# Interface mutations in a minibinder against SKP1-like protein

Target, SKP1-like protein: MAQNLVGLTEKLSLSSNKIVNRVSDGDSFEIDEAVARESHTIAEMLDAGCAGEIPLQNVTGKILDKVIDYCKTHVEAGLIFEEDEEAKKKLKIWKAEFMRVDLETISELILAANYLNLPGLLDLSCQTLADYIKDKTPEDVREIFNIQNDFTPEEEAAVRKENVWAFE

Starting binder: MSEAERILRRLFDRLEPEGVLLYIRKMLERRGVDPEIVAEVIRDLERKVESGEIPSFKGENMAEVFQFIGDELARRRAAQ

Backbone model:
């Protein structure tokens, strides 16, 4: 009885396409191929015939969990028809809650989305960073743009005036 | 240096040029800049890096990148 159930379970598992990703902090993740293919980088590796474990040297396990969550949601969202306004509204709410994270996590998501070529996640994360910085950054543009203060007083004043827009 | 400045420098240091340009696009859109102007600014930034006028999109050049953007927006305001 138990041996037959184990064999059946293994056979069903072998019929599903899964990939293994190894993250920079040593953990390995088993992910459905359809979810993983939301990453154009991973899709290209799979199309090139890469088998076994795919290393993700620039992504931690914590961040990969969030990336997988994004990808799963967007595989499901690909089934939303343009006329379904309620489903589109729910996805917008989901994205807002998904991005309620600290600034460091937003930056790590940007890096992961860029590395994995996830244009939707990169767009969402960059928009979130831009919004976050506007609300949290002081209005003094000099702090942002002047790592070394080599300008004359007149040049410094001009830079400050011209670049304040970046952080208001 | 603010936390936001630290994060932006790290992002500029580690992103491919396309990622930096996407962030700049989103920043300009957030500020209400006309989409056609946004596209032109992005194109001009790409040209400046390709030509070497701005050496790269690394964090050490962040002030130069934002100076160019600010100058371009000021120029367009003065032309109205």

All structures and binding effects were predicted computationally, and none was measured.

## Helix 1, its loop and the neighboring helices

Trial 1 made A4I/E16T in the binder, whose A4 lay against target I133 and E16 against target N114. With these mutations introduced, predicted affinity rose sharply, and the variant became the running best. In a shifted pose, I4 reached target Y132 as well as I133, and T16 formed hydrogen bonds with N114, including through the backbone. Added hydrophobic bulk, the hydrogen bonding or both may have helped.

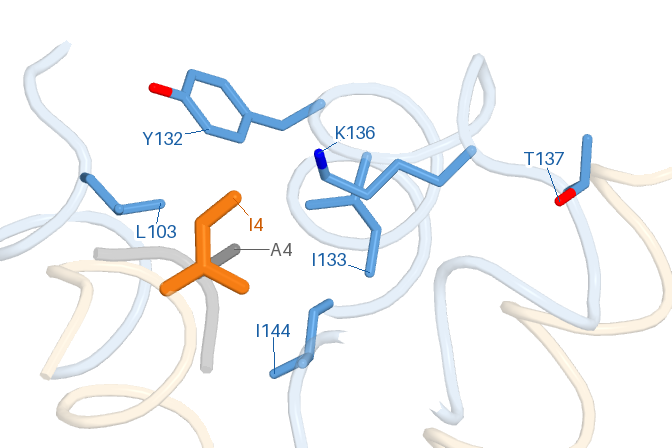
A4I near target Y132 and I133, with the old side chain gray, the new one orange and target residues blue. Only one of the repeated predictions is pictured each time, with dashes for its possible hydrogen bonds; the text counts only contacts that most of the models share.

Trial 2, L11W/L22A, replaced leucines that touched target S107, I110 and L111, and target L122, respectively. The computed affinity trailed far behind that of the running best. The variant could not be placed reliably. Tryptophan may have been too bulky for its site, or alanine too short to cover L122.

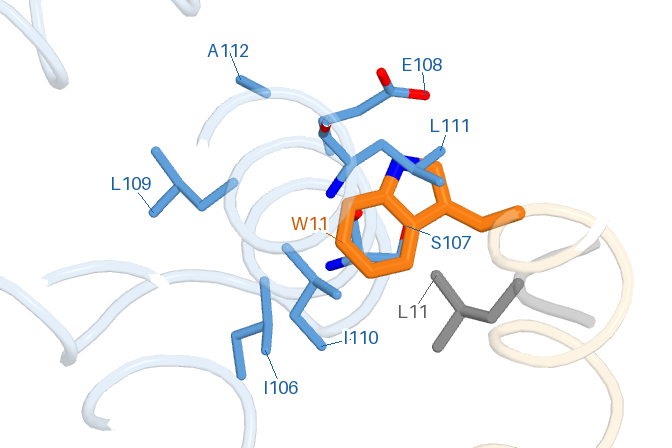
L11W laid onto the earlier pose, near target S107, I110 and L111.

Trial 3 evaluated I7R/M62K/F66R. Binder I7 had contacted target L103, E104 and S107, while M62 met target F145 and F66 met target V141 and F145. The result was a much looser predicted binder than the running best. Its pose was uncertain, plausibly because charged side chains are costly to bury against largely hydrophobic surfaces.

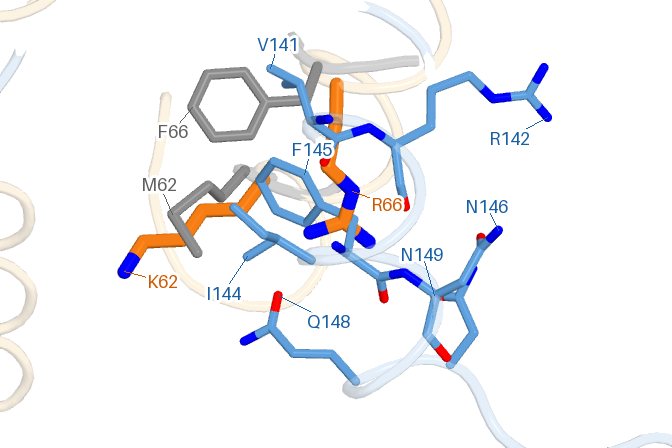
F66R and M62K laid onto the earlier pose, near target V141, R142 and F145.

In trial 4, L8W/L15Q, the original L8 only grazed target L129, whereas L15 in the loop rested on target I110, L111 and N114. The variant was predicted to associate far less readily than the running best. No dependable pose emerged. Polar glutamine may have suited the I110 and L111 patch poorly, and tryptophan may have caused crowding.

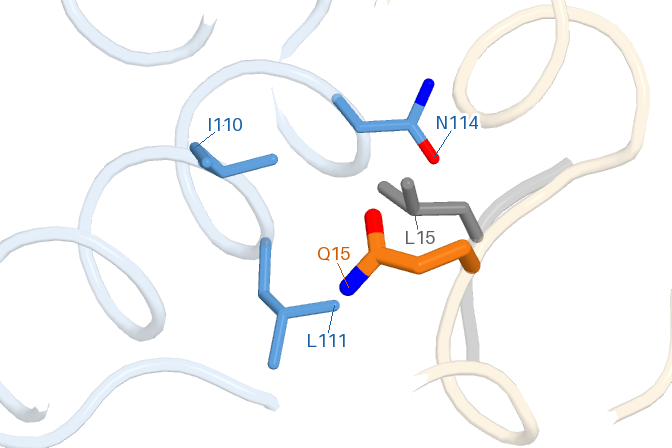
L15Q laid onto the earlier pose, near target I110, L111 and N114.

Trial 5 introduced E3L/R6H where E3 touched target L103 and R6 formed a salt bridge with target E104. Of the two designs, the running best was by far the better predicted binder. The new contacts could not be established, but histidine, short and mostly uncharged, was unlikely to preserve the salt bridge.

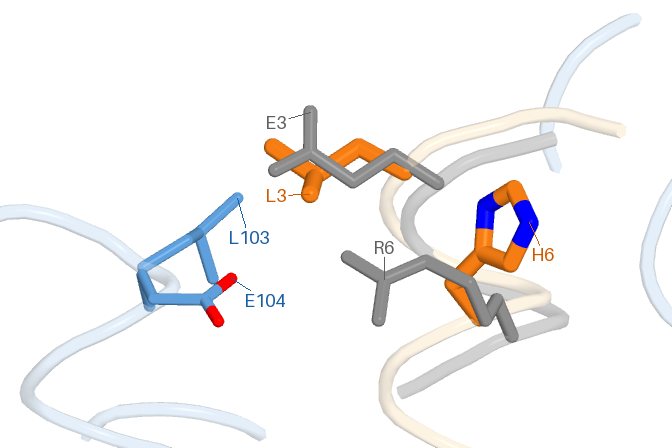
E3L and R6H near target L103 and E104.

Trial 6, I4A/M62P, altered the residues lying against target Y132 and I133, and target F145, respectively. With this pair in place, modelled affinity fell steeply. The binder moved, leaving A4 just brushing target I144 and P62 without a consistent partner. Lost bulk at position 4 and distortion of helix 4 by proline were both plausible causes.

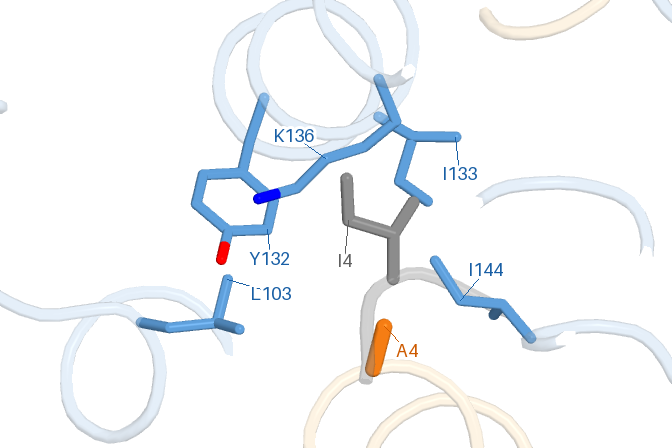
I4A near target Y132, I133 and I144.

Trial 7 combined L15A/T16E/M62L. Binder L15 had covered target I110, L111 and N114, T16 had hydrogen-bonded to N114, and M62 had touched target F145. The expected affinity lay far below that of the running best, and the pose was unresolved. Shortening L15 probably removed useful hydrophobic contact, although its effect was not isolated.

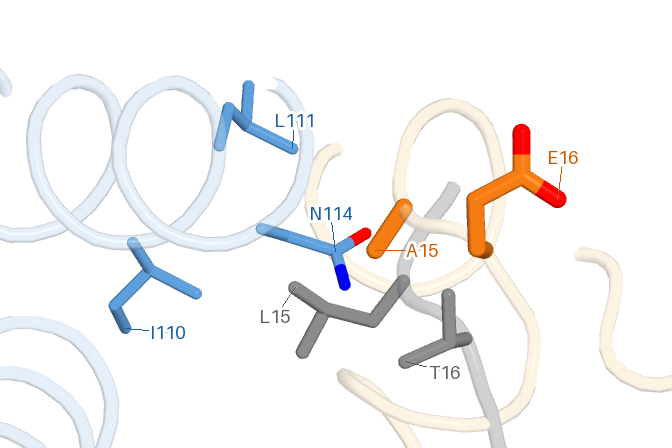
L15A and T16E near target I110, L111 and N114.

## Around the target's P138 to F145 segment

Trial 8 tested L8M/G70M/L73F at marginal contacts, L8 with target L129, and G70 and L73 with target P138. The variant was predicted to bind about as tightly as the running best and was not kept. In an altered pose, M8 met target L129 and F145, M70 met target P138, V141 and R142, and F73 had no lasting contact. Binder F66 and Q67 also reached target I147. These added contacts did not explain the unchanged outcome.

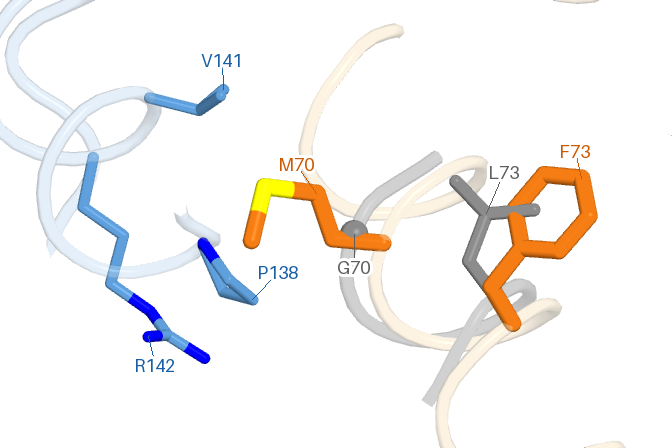
G70M and L73F near target P138, V141 and R142.

Trial 9, E5L/R6H/M62V, changed E5 beside target I144, R6 in its salt bridge with target E104, and M62 beside target F145. Predicted association was much less favorable than for the running best. No trustworthy pose was obtained. R6H was shared with trial 5, which suggested a role for the salt bridge, though the other mutations may have contributed.

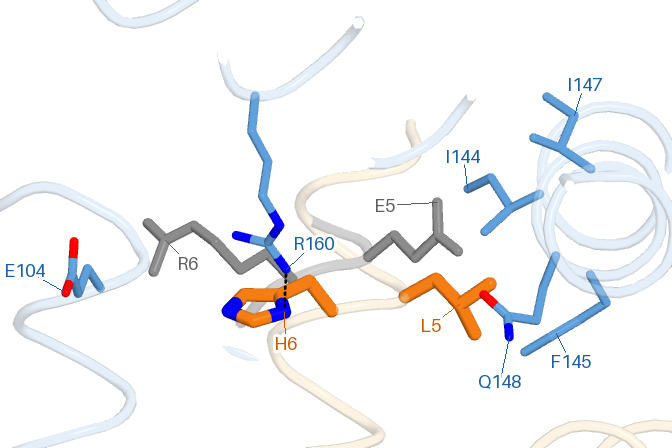
E5L and R6H near target E104, I144 and F145.

## Helix 2 and the preceding loop

Trial 10 made G19A/R30E. Binder G19 had skimmed target N114, while R30 touched target A130 and formed a salt bridge with D131, close to the like charge of target K134. Between the variant and the running best, the better predicted binder was the variant, which was carried forward. A19 now contacted target L122, and binder I4 reached target K136. E30 kept the A130 contact, hydrogen-bonded to target Q127 and paired with K134, though it sat near the like-charged D131. Since one repulsion replaced another, the gain may have come from the hydrogen bond or from alanine's added contact and preference for helices.

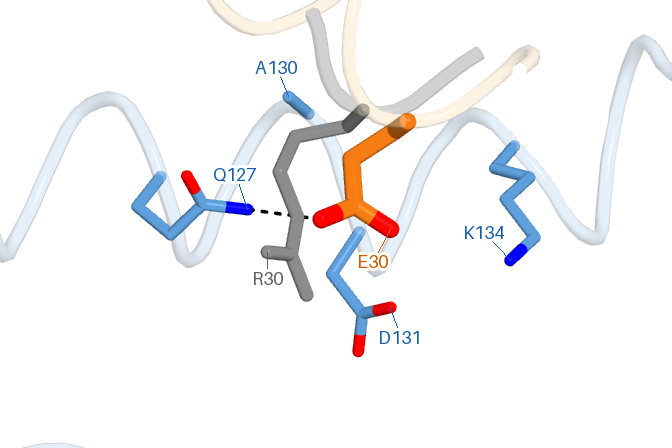
R30E among target Q127, A130, D131 and K134.

Trial 11 applied T16E/Y23L/E30V. Binder T16 had hydrogen-bonded to target N114, Y23 had lain against target L129 and A130, and E30 had engaged target Q127, A130 and K134. With these mutations, predicted affinity rose, giving a new running best. E16 held N114 through contact and a backbone hydrogen bond, L23 met target C126 and L129, and V30 lay across target A130, D131 and K134. Binder R9 gained contact with target F145 and hydrogen bonds to the backbone of I144 and I147, while binder I4 and F66 lost target K136 and F145, respectively. A neutral valine may have suited a site flanked by opposite charges, but no mutation could be credited alone. The tolerance of T16E here made it a less likely cause of the loss in trial 7.

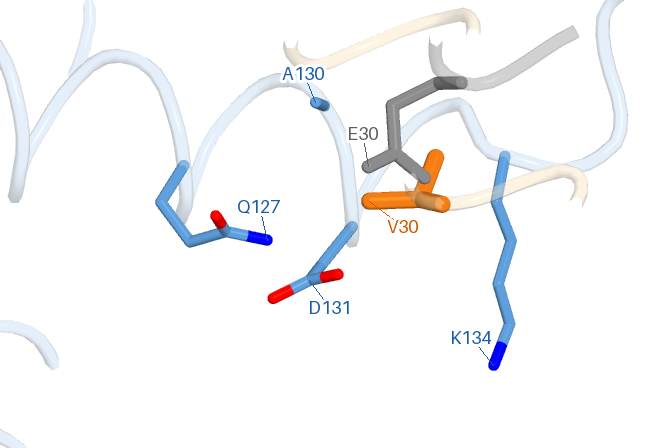
E30V among target Q127, A130, D131 and K134.

In trial 12, R6E/E16D/L28R, R6 had paired with target E104, E16 had engaged target N114, and L28 had scarcely reached target P138. The computed affinity fell well short of that of the running best. In the rearranged complex, E6 had no stable contact, D16 touched N114 without the hydrogen bond, and R28 met target A166 and F167. Binder L8 gained target F145, but R9 lost its interactions. Repulsion between E6 and target E104 was a likely contributor to this large drop.

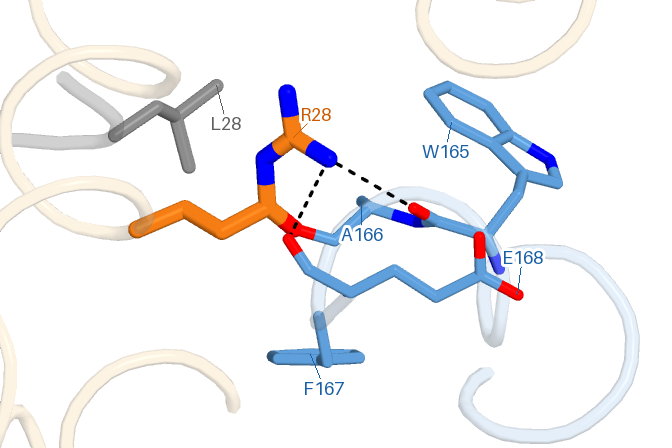
L28R near target A166 and F167, with the old binder laid onto the new pose.

Trial 13 examined L15F/L23H, replacing leucines that contacted target I110, L111 and N114, and target C126 and L129, respectively. The resulting binder was predicted to be far weaker than the running best and had no well-defined pose. A rigid ring may have fitted poorly at position 15, and histidine may have been too polar for the surface facing position 23.

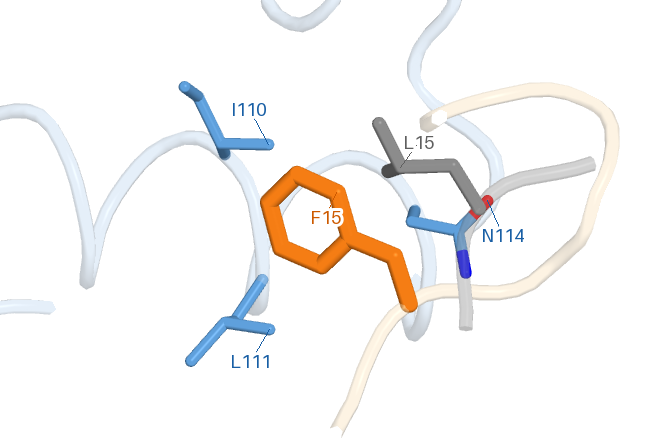
L15F near target I110, L111 and N114.

## Helix 4 and the middle of helix 1

Trial 14 introduced M62L/G70A where M62 touched target F145 and G70 lay at the edge of target P138 and E139. The variant was expected to associate about as readily as the running best and was not adopted. As the pose moved, L62 lost regular contact and A70 met target R142. Binder R31 gained interactions with target K134, T137 and P138, while E5 and R9 lost target I144, and R9 also lost F145. Gains and losses may have cancelled, and methionine at position 62 appeared dispensable in this setting.

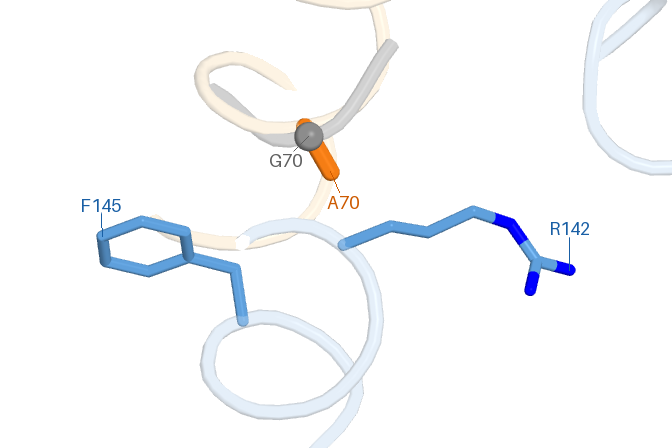
G70A near target R142 and F145, with the old binder laid onto the new pose.

Trial 15, L11W/F66I, changed L11, which sat against target S107, I110 and L111, and F66, which covered target P138, V141 and R142. Of the two designs, the running best was the stronger predicted binder by a wide margin. In a displaced pose, W11 touched target S107 and L129, and I66 touched target R142 and F145. Binder A19 and L22 gained target N114 and C126, but E3, I4 and R6 lost target L103, I133 and E104, respectively. As in trial 2, tryptophan may have been too large, here dislodging helix 1, although F66I could also have mattered.

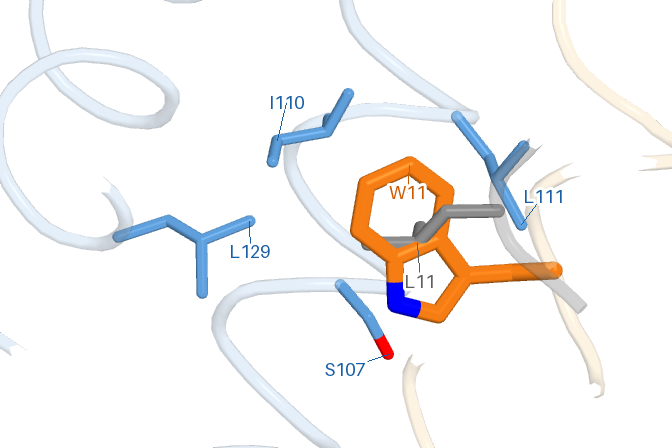
L11W near target S107, I110, L111 and L129, with the old binder laid onto the new pose.

## The whole interface

The best design came from trial 11. It carried A4I/G19A/Y23L/R30V, with position 16 back to glutamate, and was predicted to bind far better than the start.

Final binder: MSEIERILRRLFDRLEPEAVLLLIRKMLEVRGVDPEIVAEVIRDLERKVESGEIPSFKGENMAEVFQFIGDELARRRAAQ

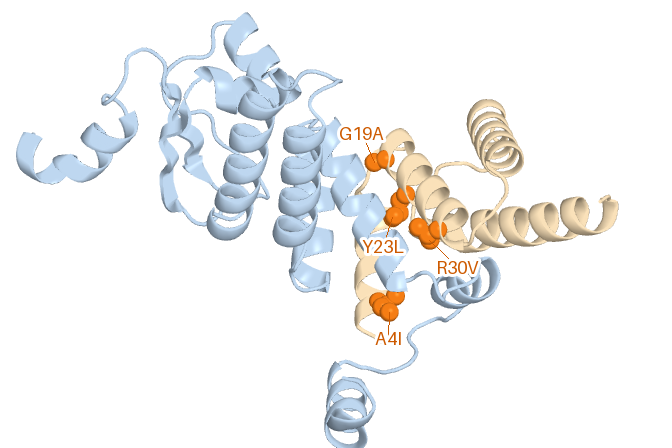
The final complex, with the target pale blue, the binder pale orange and side chains that differ from the start as orange spheres.

Because mutations were always combined, preferences at single positions remained inferences. The predictions favored medium-sized aliphatic side chains along the target's hydrophobic surface: binder I4 against target I133, I7 against L103, L11 and L15 against I110 and L111, L22 against L122, and L23 against C126 and L129. They also favored designs with alanine at binder position 19 and a neutral valine at 30, between target D131 and K134.

The best design retained positive charges facing the target's acids, with binder R6 paired to E104, R10 to E104 and E108, and K26 to D123. Glutamate or threonine at binder position 16 allowed hydrogen bonding to target N114, and the aromatic binder F66 covered target P138, V141 and R142.

The predictions disfavored variants with bulky rings at binder positions 11 or 15, shortened or polar replacements for the main hydrophobic residues, loss of the charge at 6, or proline in helix 4. Added contact at position 70 brought no evident predicted benefit.